Fitting an antibody to the strand face of a FeoA-like domain

The site on this Helicobacter protein, a ferrous iron transporter FeoA-like domain, posed a mixed chemical problem. Long, positively charged side chains stood beside small residues and leucines, on a surface made of strands, a loop and neighboring helices. A binder had to accommodate the charges, cover the nonpolar patches and supply partners for any polar backbone it buried.

The target sequence was: MTLYEGIEGQTYKIIQIKTPDETLAHRLLSLGLTKDSQIFLERFSSNKATLAIQINHSKLALRDSEAQIIIVEPL

The starting antibody Fv was: VH: QVQLVESGGGLIQPGGSLRLSCAASGFTVSSYDMSWVRQAPGKGLEWVSVIYTSGKTSYADSVKGRFTISRDNSKNTLYLQMNSLRAEDTAVYYCARDSDYAIVLAYWGQGTLVTVSS VL: QSALTQPPSASGSPGQSVTISCTGTSSDDEFMGNLSWYQQHPGKAPKLMIYEVSNRPSGVPDRFSGSKSGNTASLTVSGLQAEDEADYYCSSVSVKEDGYVFGGGTKLTVL

Modelled complex:
């Protein structure tokens, strides 16, 4: 499942970043979005265009397009 | 080269309406999230509105119900329709494009001045 | 009040280092991982200097650096030059408003 399909207040394990865009993949990896990392989905914006997450003790906002390429599984 | 050129600013009375334009070149306006940011004279930056690539829009609470962001892809132009203008809307209005590498306003126009005064 | 708080002014002499702080005031909509910095000279548009805390866009000199600790991000300008005299704004993402938030700005004076 993608992170974008996730439920607010749940924690997921990252399986992979699924994109042909190497620049985007490198950026997301440099933010700590790596395989087996735990990601807490805090909330979506009202339009679901943006989401708040927590990873490695940091709060981060992602675009909907970024959340759609982050493949996760429930913990 | 990415360029953004704002126009349509001017002097308007309270309660009036004005439409700002932002002509884009070097990229397709529908391919990036686009924002309006304003700055009252001698004051800081204030985000006003965004239109996402999806066509979804969002507004600062101070302008909700009065301002409408839109785009015309055939003219490669972003718009801000401002209705029911108030003195506190007096500002330089910047058009800004989001980046493709982060959630930041990477490109800015020169701004256009809107003055709301009796 | 802004969710991001900056000192209204900072100053330094040529060749020195100056640090400008940006502190989050709302725990619910406070995304220090998305923290960016903009430079604005009088009469000019803002220019992006730092994104995602510490990254420099192409063309920004490496004497501009960013960091964070807890709820506070910092912009450090080393080797201060006269052209660094400008207003500096921090900014982050607002998920509540689905947009951006800016700090109040810091006027940097080069003595």
């Amino acid at each position: 499942m993608t992170l974008y399909e996730g439920i607010e207040g749940q924690t997921y394990k990252i399986i992979q970043i699924k994109t042909p865009d190497e620049t985007l993949a490198h950026r997301l990896l440099s933010l700590g979005l790596t395989k087996d990392s735990q990601i807490f989905l805090e909330r979506f914006s009202s339009n679901k265009a943006t989401l708040a997450i927590q990873i490695n003790h940091s709060k981060l906002a992602l675009r909907d397009s970024e959340a759609q390429i982050i493949i996760v599984e429930p913990l | 080269q990415v360029q953004l050129v704002e126009s349509g600013g001017g002097l308007i009375q309270p309660g009036g309406s004005l439409r700002l334009s932002c002509a884009a070149s070097g990229f397709t306006v529908s391919s990036y999230d686009m924002s309006w940011v304003r700055q009252a004279p001698g004051k800081g930056l204030e985000w006003v509105s965004v239109i996402y690539t999806s066509g979804k829009t969002s507004y600062a609470d101070s302008v909700k119900g009065r301002f409408t962001i839109s785009r015309d892809n055939s003219k490669n132009t972003l718009y801000l329709q401002m209705n029911s203008l108030r003195a506190e809307d007096t500002a330089v209005y910047y058009c800004a494009r989001d980046s493709d590498y982060a959630i930041v306003l990477a490109y800015w126009g020169q701004g256009t001045l809107v003055t709301v005064s009796s | 009040q802004s969710a991001l708080t900056q000192p209204p002014s900072a100053s330094g002499s040529p060749g020195q280092s100056v640090t400008i702080s940006c502190t989050g005031t709302s725990s619910d909509d406070e995304f220090m991982g998305n923290l960016s910095w903009y430079q604005q000279h009088p009469g000019k548009a803002p220019k992006l200097m730092i994104y995602e805390v510490s990254n420099r866009p192409s063309g920004v000199p490496d004497r501009f650096s960013g960091s964070k600790s807890g709820n506070t991000a910092s912009l450090t300008v080393s080797g201060l030059q006269a052209e660094d005299e400008a207003d500096y704004y921090c900014s982050s993402v607002s998920v509540k408003e689905d947009g951006y938030v800016f700090g109040g700005g810091t006027k940097l004076t080069v003595l």

All structures and binding changes here were computed by a model, and none was measured. Heavy and light chain residues carry the prefixes H: and L:, target residues carry none, and numbering runs sequentially along each chain. Each design was built on, and compared with, the best one so far, called the parent sequence.

The first design, L:Asp29Val/L:Phe31Ala/L:Gly33Gln, was predicted to improve binding and became the parent sequence. In the light chain's first loop, glutamine kept the backbone hydrogen bond that glycine had made with Lys59 and added packing against Leu60. Alanine lost the phenylalanine's reach to Ala52 but still lay against Lys59, Leu60 and Ala61, while valine gave up a salt bridge to Arg43. A better fit along the strand may have outweighed those losses, although no single substitution could be credited.

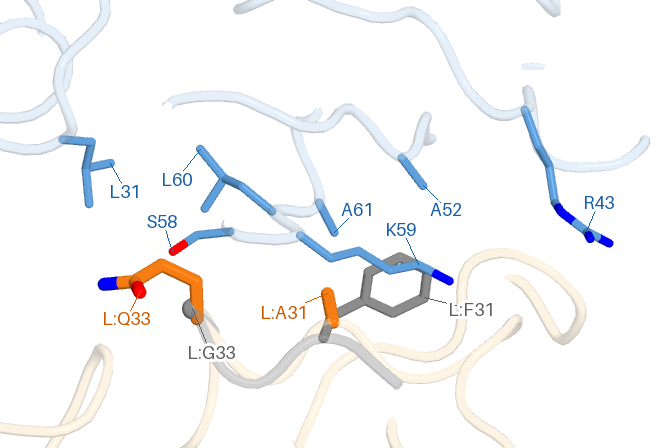
L:Phe31Ala and L:Gly33Gln near Lys59, Leu60 and Ala61, with old side chains in gray, new ones in orange and target residues in blue. Dashes in these pictures mark polar contacts in a single prediction; only those that persist from model to model count as bonds in the text.

With H:Ala102Leu/L:Glu52Tyr/L:Val95Ala, the modelled interaction got weaker. L:Val95, in the third light loop, had nestled among Arg43, Ser45, Thr50, Leu51 and Ala52, a patch that the smaller alanine only grazed. Tyrosine touched Leu31 and Leu60 but could not replace the glutamate's salt bridge to Arg27. H:Leu102 leaned on Arg27, and that position's backbone hydrogen bond to Arg63 disappeared.

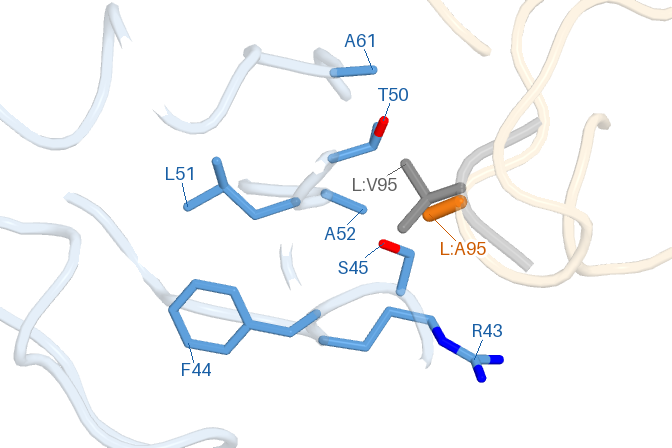
L:Val95Ala beside Arg43, Ser45, Thr50, Leu51 and Ala52.

H:Asp33His/H:Ile103Val/L:Gln33Asn was a poorer predicted binder. Histidine rested against Arg63 without the salt bridge that aspartate had supplied. In the third heavy loop, trimming isoleucine to valine kept contact with Arg63 but lost Ala61 and Leu62. L:Asn33 still bonded to the Lys59 backbone and touched Leu60, so the heavy chain's losses seemed the likelier explanation.

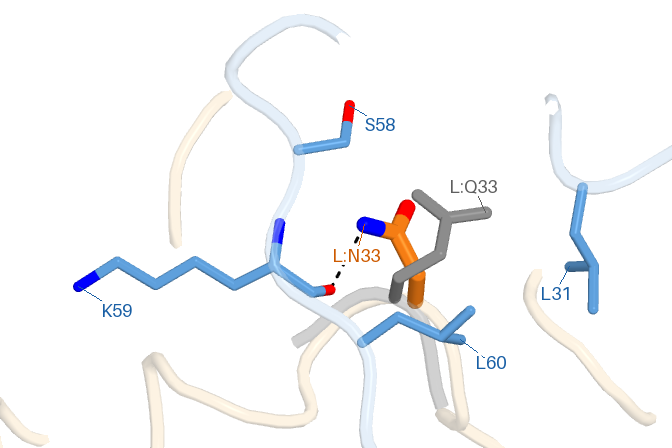
L:Gln33Asn with Leu31, Ser58, Lys59 and Leu60.

L:Val29Pro/L:Met32Asp/L:Gln33Asn was predicted to impair binding. Proline, like valine, only brushed Lys59. L:Asp32 gained a hydrogen bond to the Lys59 backbone and L:Asn33 gained one to Ser58, but position 33 no longer covered Leu60, and L:Ala31 lost its packing on Lys59. New polar bonds must pay for the water they displace, which may be why these did not compensate.

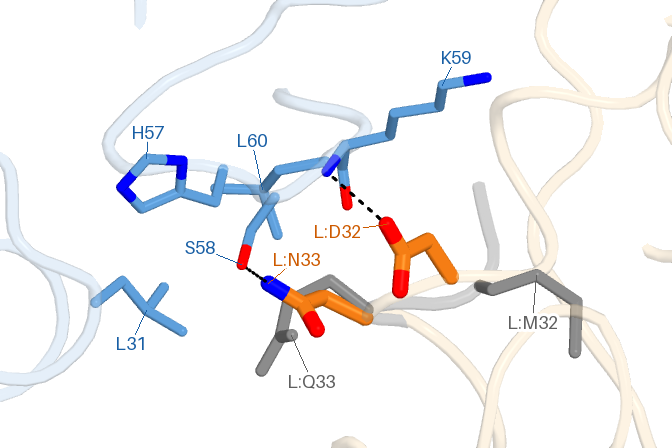
L:Gln33Asn and L:Met32Asp alongside Ser58, Lys59 and Leu60.

The design L:Glu30Asp/L:Glu52Leu/L:Val95Thr was less likely to bind, by the model. L:Asp30 reached a salt bridge with Arg43 but also sat near the like charge of Glu42. Leucine kept contact with Leu31 while forfeiting the salt bridge to Arg27. Threonine, similar in shape to valine, hydrogen bonded to Arg43 and retained much of the packing, though not with Ser45.

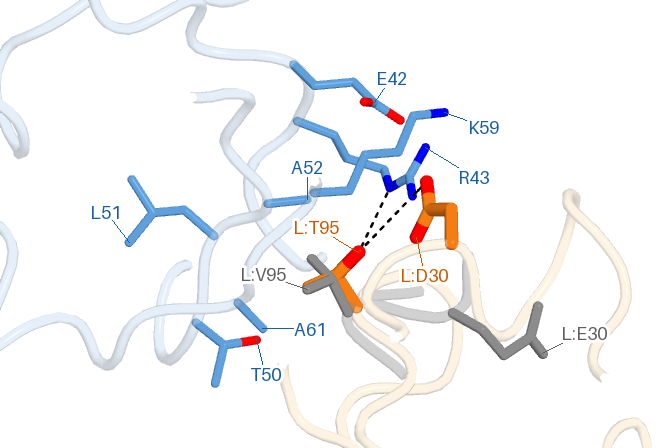
L:Val95Thr and L:Glu30Asp near Glu42, Arg43, Thr50 and Ala52.

The single substitution L:Asn34Gly made the modelled interaction far weaker. Asparagine, in the first light loop, had packed against Ala61 and hydrogen bonded to its backbone, whereas glycine made no lasting contact with the target. An amide suits a strand edge because it can pair with exposed backbone groups, and losing that pairing was a plausible cause.

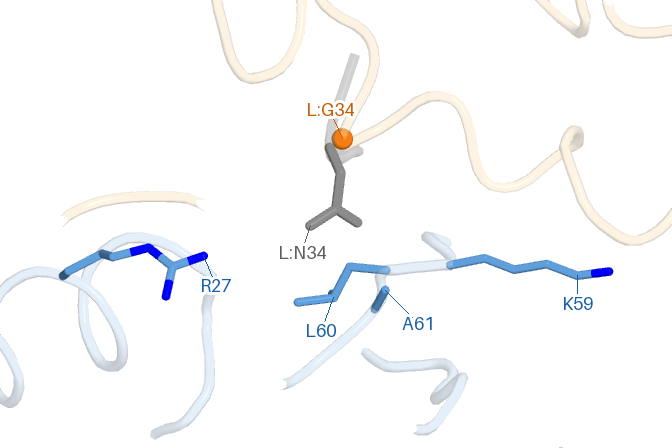
L:Asn34Gly opposite Lys59, Leu60 and Ala61.

L:Asn34Ala was also predicted to impair binding, though less severely. Alanine likewise failed to engage Ala61. In addition, L:Ala31 lost contact with Ala61 and L:Gln33 lost its backbone bond to Lys59, suggesting that the asparagine helped seat its neighbors. The contacts did not explain why glycine fared worse, although its flexibility might have contributed.

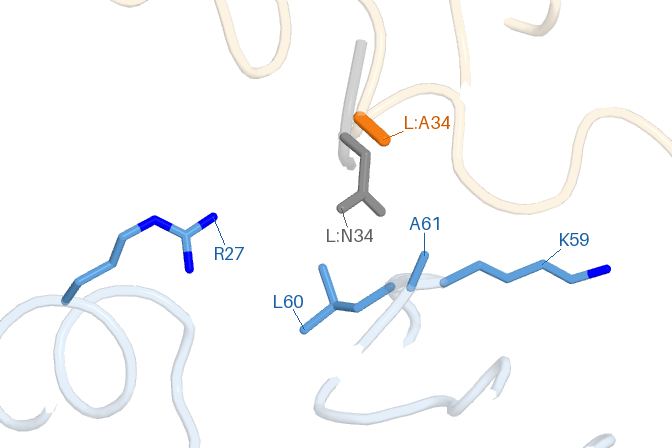
L:Asn34Ala next to Lys59, Leu60 and Ala61.

H:Ile103Phe gave a better predicted binder and was carried forward. The ring kept the isoleucine's contacts with Ala61, Leu62 and Arg63 and extended to Thr50 on another strand. Elsewhere, H:Lys56 gained a hydrogen bond to the Lys48 backbone. This substitution stood alone, so the gain belonged to it, probably because a broad, flat side chain covered the strand face more fully.

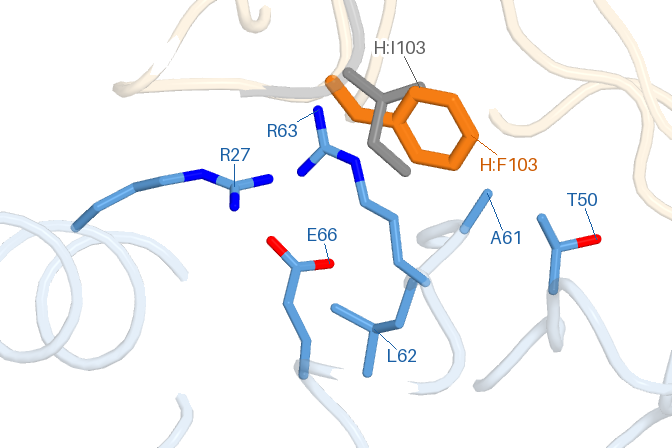
H:Ile103Phe with Thr50, Ala61, Leu62 and Arg63.

For H:Tyr52Ser/H:Thr57Asn/H:Ala102Asp, the model predicted weaker binding. In the second heavy loop, serine abandoned the tyrosine's packing on Ala49 and Thr50, and position 57 lost its backbone hydrogen bond to Asn47. H:Asp102 formed a salt bridge with Arg27, but the backbone bond to Arg63 vanished, as it had with leucine. L:Glu52 also lost packing on Arg27 and Leu31. New hydrogen bonds to Asn47, Ser45 and Asp64 were apparently not enough.

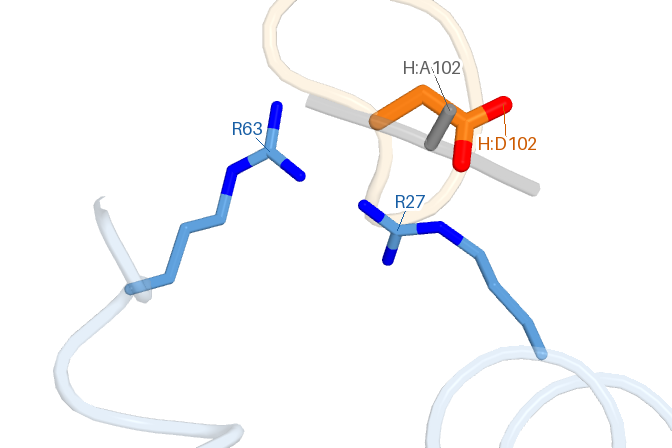
H:Ala102Asp near Arg27 and Arg63.

H:Leu105Pro/L:Glu30Val/L:Lys96Ala was more likely to bind, by the model, and became the new parent sequence. The contacts explained little. Position 105 stayed clear of the target, position 30 still skimmed Lys59, and L:Ala96 touched Arg43 as lysine had, while L:Asp98 gained a hydrogen bond to Ser46. Removing a positive charge beside Arg43 may have helped, or proline may have stiffened the heavy loop, but neither was tested alone.

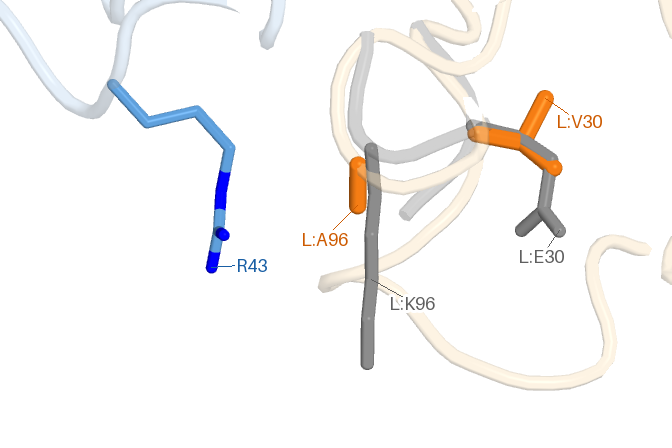
L:Lys96Ala and L:Glu30Val shown with Arg43.

H:Tyr101Asn/H:Phe103Met/L:Asn34Gln was predicted to impair binding. H:Asn101 picked up Leu24 and a backbone bond to Arg27, where tyrosine had made only glancing contact. Methionine, however, lost the ring's reach to Thr50. The longer amide of L:Gln34 preserved the bond to Ala61, but L:Ala31 lost packing on Lys59 and Ala61, and L:Gln33 lost its backbone bond to Lys59.

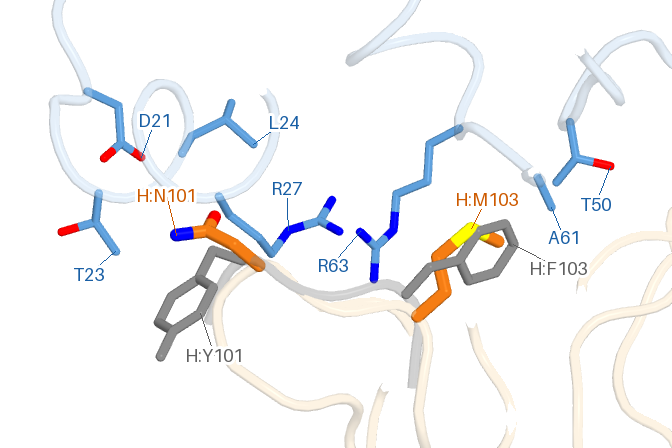
H:Phe103Met and H:Tyr101Asn among Leu24, Arg27, Thr50, Ala61 and Arg63.

The modelled interaction weakened with L:Asn34His/L:Val93Arg/L:Ala96Met. Histidine maintained the Ala61 hydrogen bond and touched Leu60, arginine lay against Ala61 as valine had, and methionine made less contact with Arg43 than alanine. Once again L:Ala31 left Ala61 and L:Gln33 lost its backbone bond. With the glutamine result, this hinted that length mattered at position 34 as well as hydrogen bonding, though both designs carried other changes.

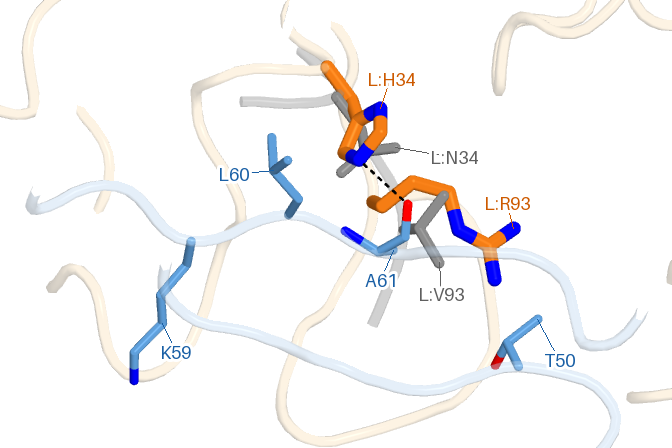
L:Asn34His and L:Val93Arg near Thr50, Lys59, Leu60 and Ala61.

H:Asp33Tyr/L:Gln33Tyr/L:Ala96Pro was a far poorer predicted binder. L:Tyr33 kept the Lys59 backbone bond and spread onto Ile55, Ser58 and Lys59 while leaving Leu31, and proline still touched Arg43. H:Tyr33 exchanged the Arg63 salt bridge for a hydrogen bond to the Ala49 backbone, and H:Lys56 lost its hold on Tyr4, Lys48 and Ala49. As with histidine, removing the heavy chain's acid beside Arg63 was a likely cost.

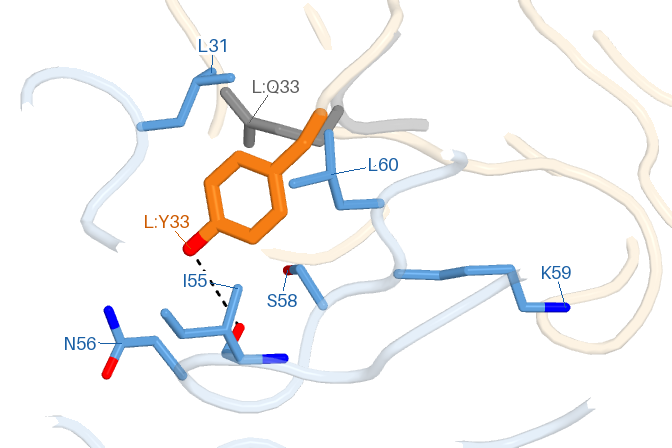
L:Gln33Tyr with Leu31, Ile55, Ser58, Lys59 and Leu60.

H:Phe103Ile/L:Val30Phe/L:Val95Gly was much less likely to bind, by the model. Isoleucine, already the weaker choice in a direct comparison, lost Thr50 and Ala61, and L:Phe30 made only the same faint contact with Lys59 as valine. L:Gly95 formed backbone hydrogen bonds with Ser45, Thr50 and Leu51, but the valine's broad packing was gone. Uncovering two parts of the strand face together could account for the size of the drop.

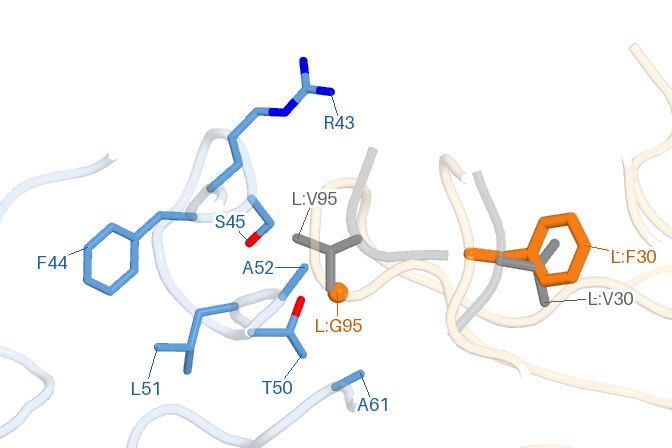
L:Val95Gly and L:Val30Phe near Arg43, Ser45, Thr50, Leu51 and Ala52.

H:Ser54Val/H:Tyr101Arg/L:Asp28Glu left predicted binding about the same, and the parent sequence was retained. Arginine added a salt bridge to Asp21, packing on Thr23 and Leu24, and backbone bonds to Arg27 and Arg63. Valine pressed on Asp64, which serine had only grazed, and L:Glu28 kept the backbone bond to Lys59. The contacts did not show why these additions brought no net gain.

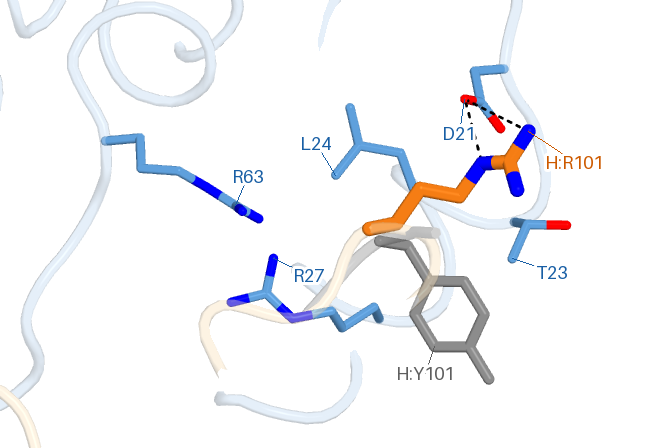
H:Tyr101Arg beside Asp21, Thr23, Leu24, Arg27 and Arg63.

The best design overall combined H:Ile103Phe/H:Leu105Pro with L:Asp29Val/L:Glu30Val/L:Phe31Ala/L:Gly33Gln/L:Lys96Ala. It was a far better predicted binder than the starting antibody, and the model was confident in its interface.

Its sequence was: VH: QVQLVESGGGLIQPGGSLRLSCAASGFTVSSYDMSWVRQAPGKGLEWVSVIYTSGKTSYADSVKGRFTISRDNSKNTLYLQMNSLRAEDTAVYYCARDSDYAFVPAYWGQGTLVTVSS VL: QSALTQPPSASGSPGQSVTISCTGTSSDVVAMQNLSWYQQHPGKAPKLMIYEVSNRPSGVPDRFSGSKSGNTASLTVSGLQAEDEADYYCSSVSVAEDGYVFGGGTKLTVL

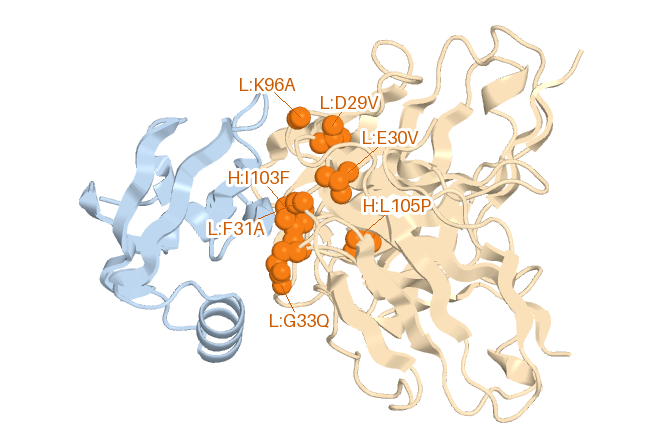
The whole final complex, with the target in pale blue, the binder in pale orange and side chains that differed from the start as orange spheres.

The predictions favored a binder that gripped the strand from Lys59 to Arg63 and covered the surface beside it. The clearest evidence, from single substitutions, supported asparagine at L:34 to bond with the Ala61 backbone and phenylalanine at H:103 to span Thr50, Ala61, Leu62 and Arg63. Combined substitutions pointed more tentatively to small alanines at L:31 and H:102, glutamine at L:33 over Leu60, valine at L:95 against Thr50 through Ala52, and tyrosine at H:52 over Ala49. They also favored keeping acids at H:33 and L:52, paired with Arg63 and Arg27.

The changes to avoid, by these predictions, were removing the amide at L:34, shrinking the side chains at H:103 and L:95, and giving up those two salt bridges. Extra polar contacts were no reliable gain, and designs that added them while losing close packing on the strands generally came out as poorer predicted binders.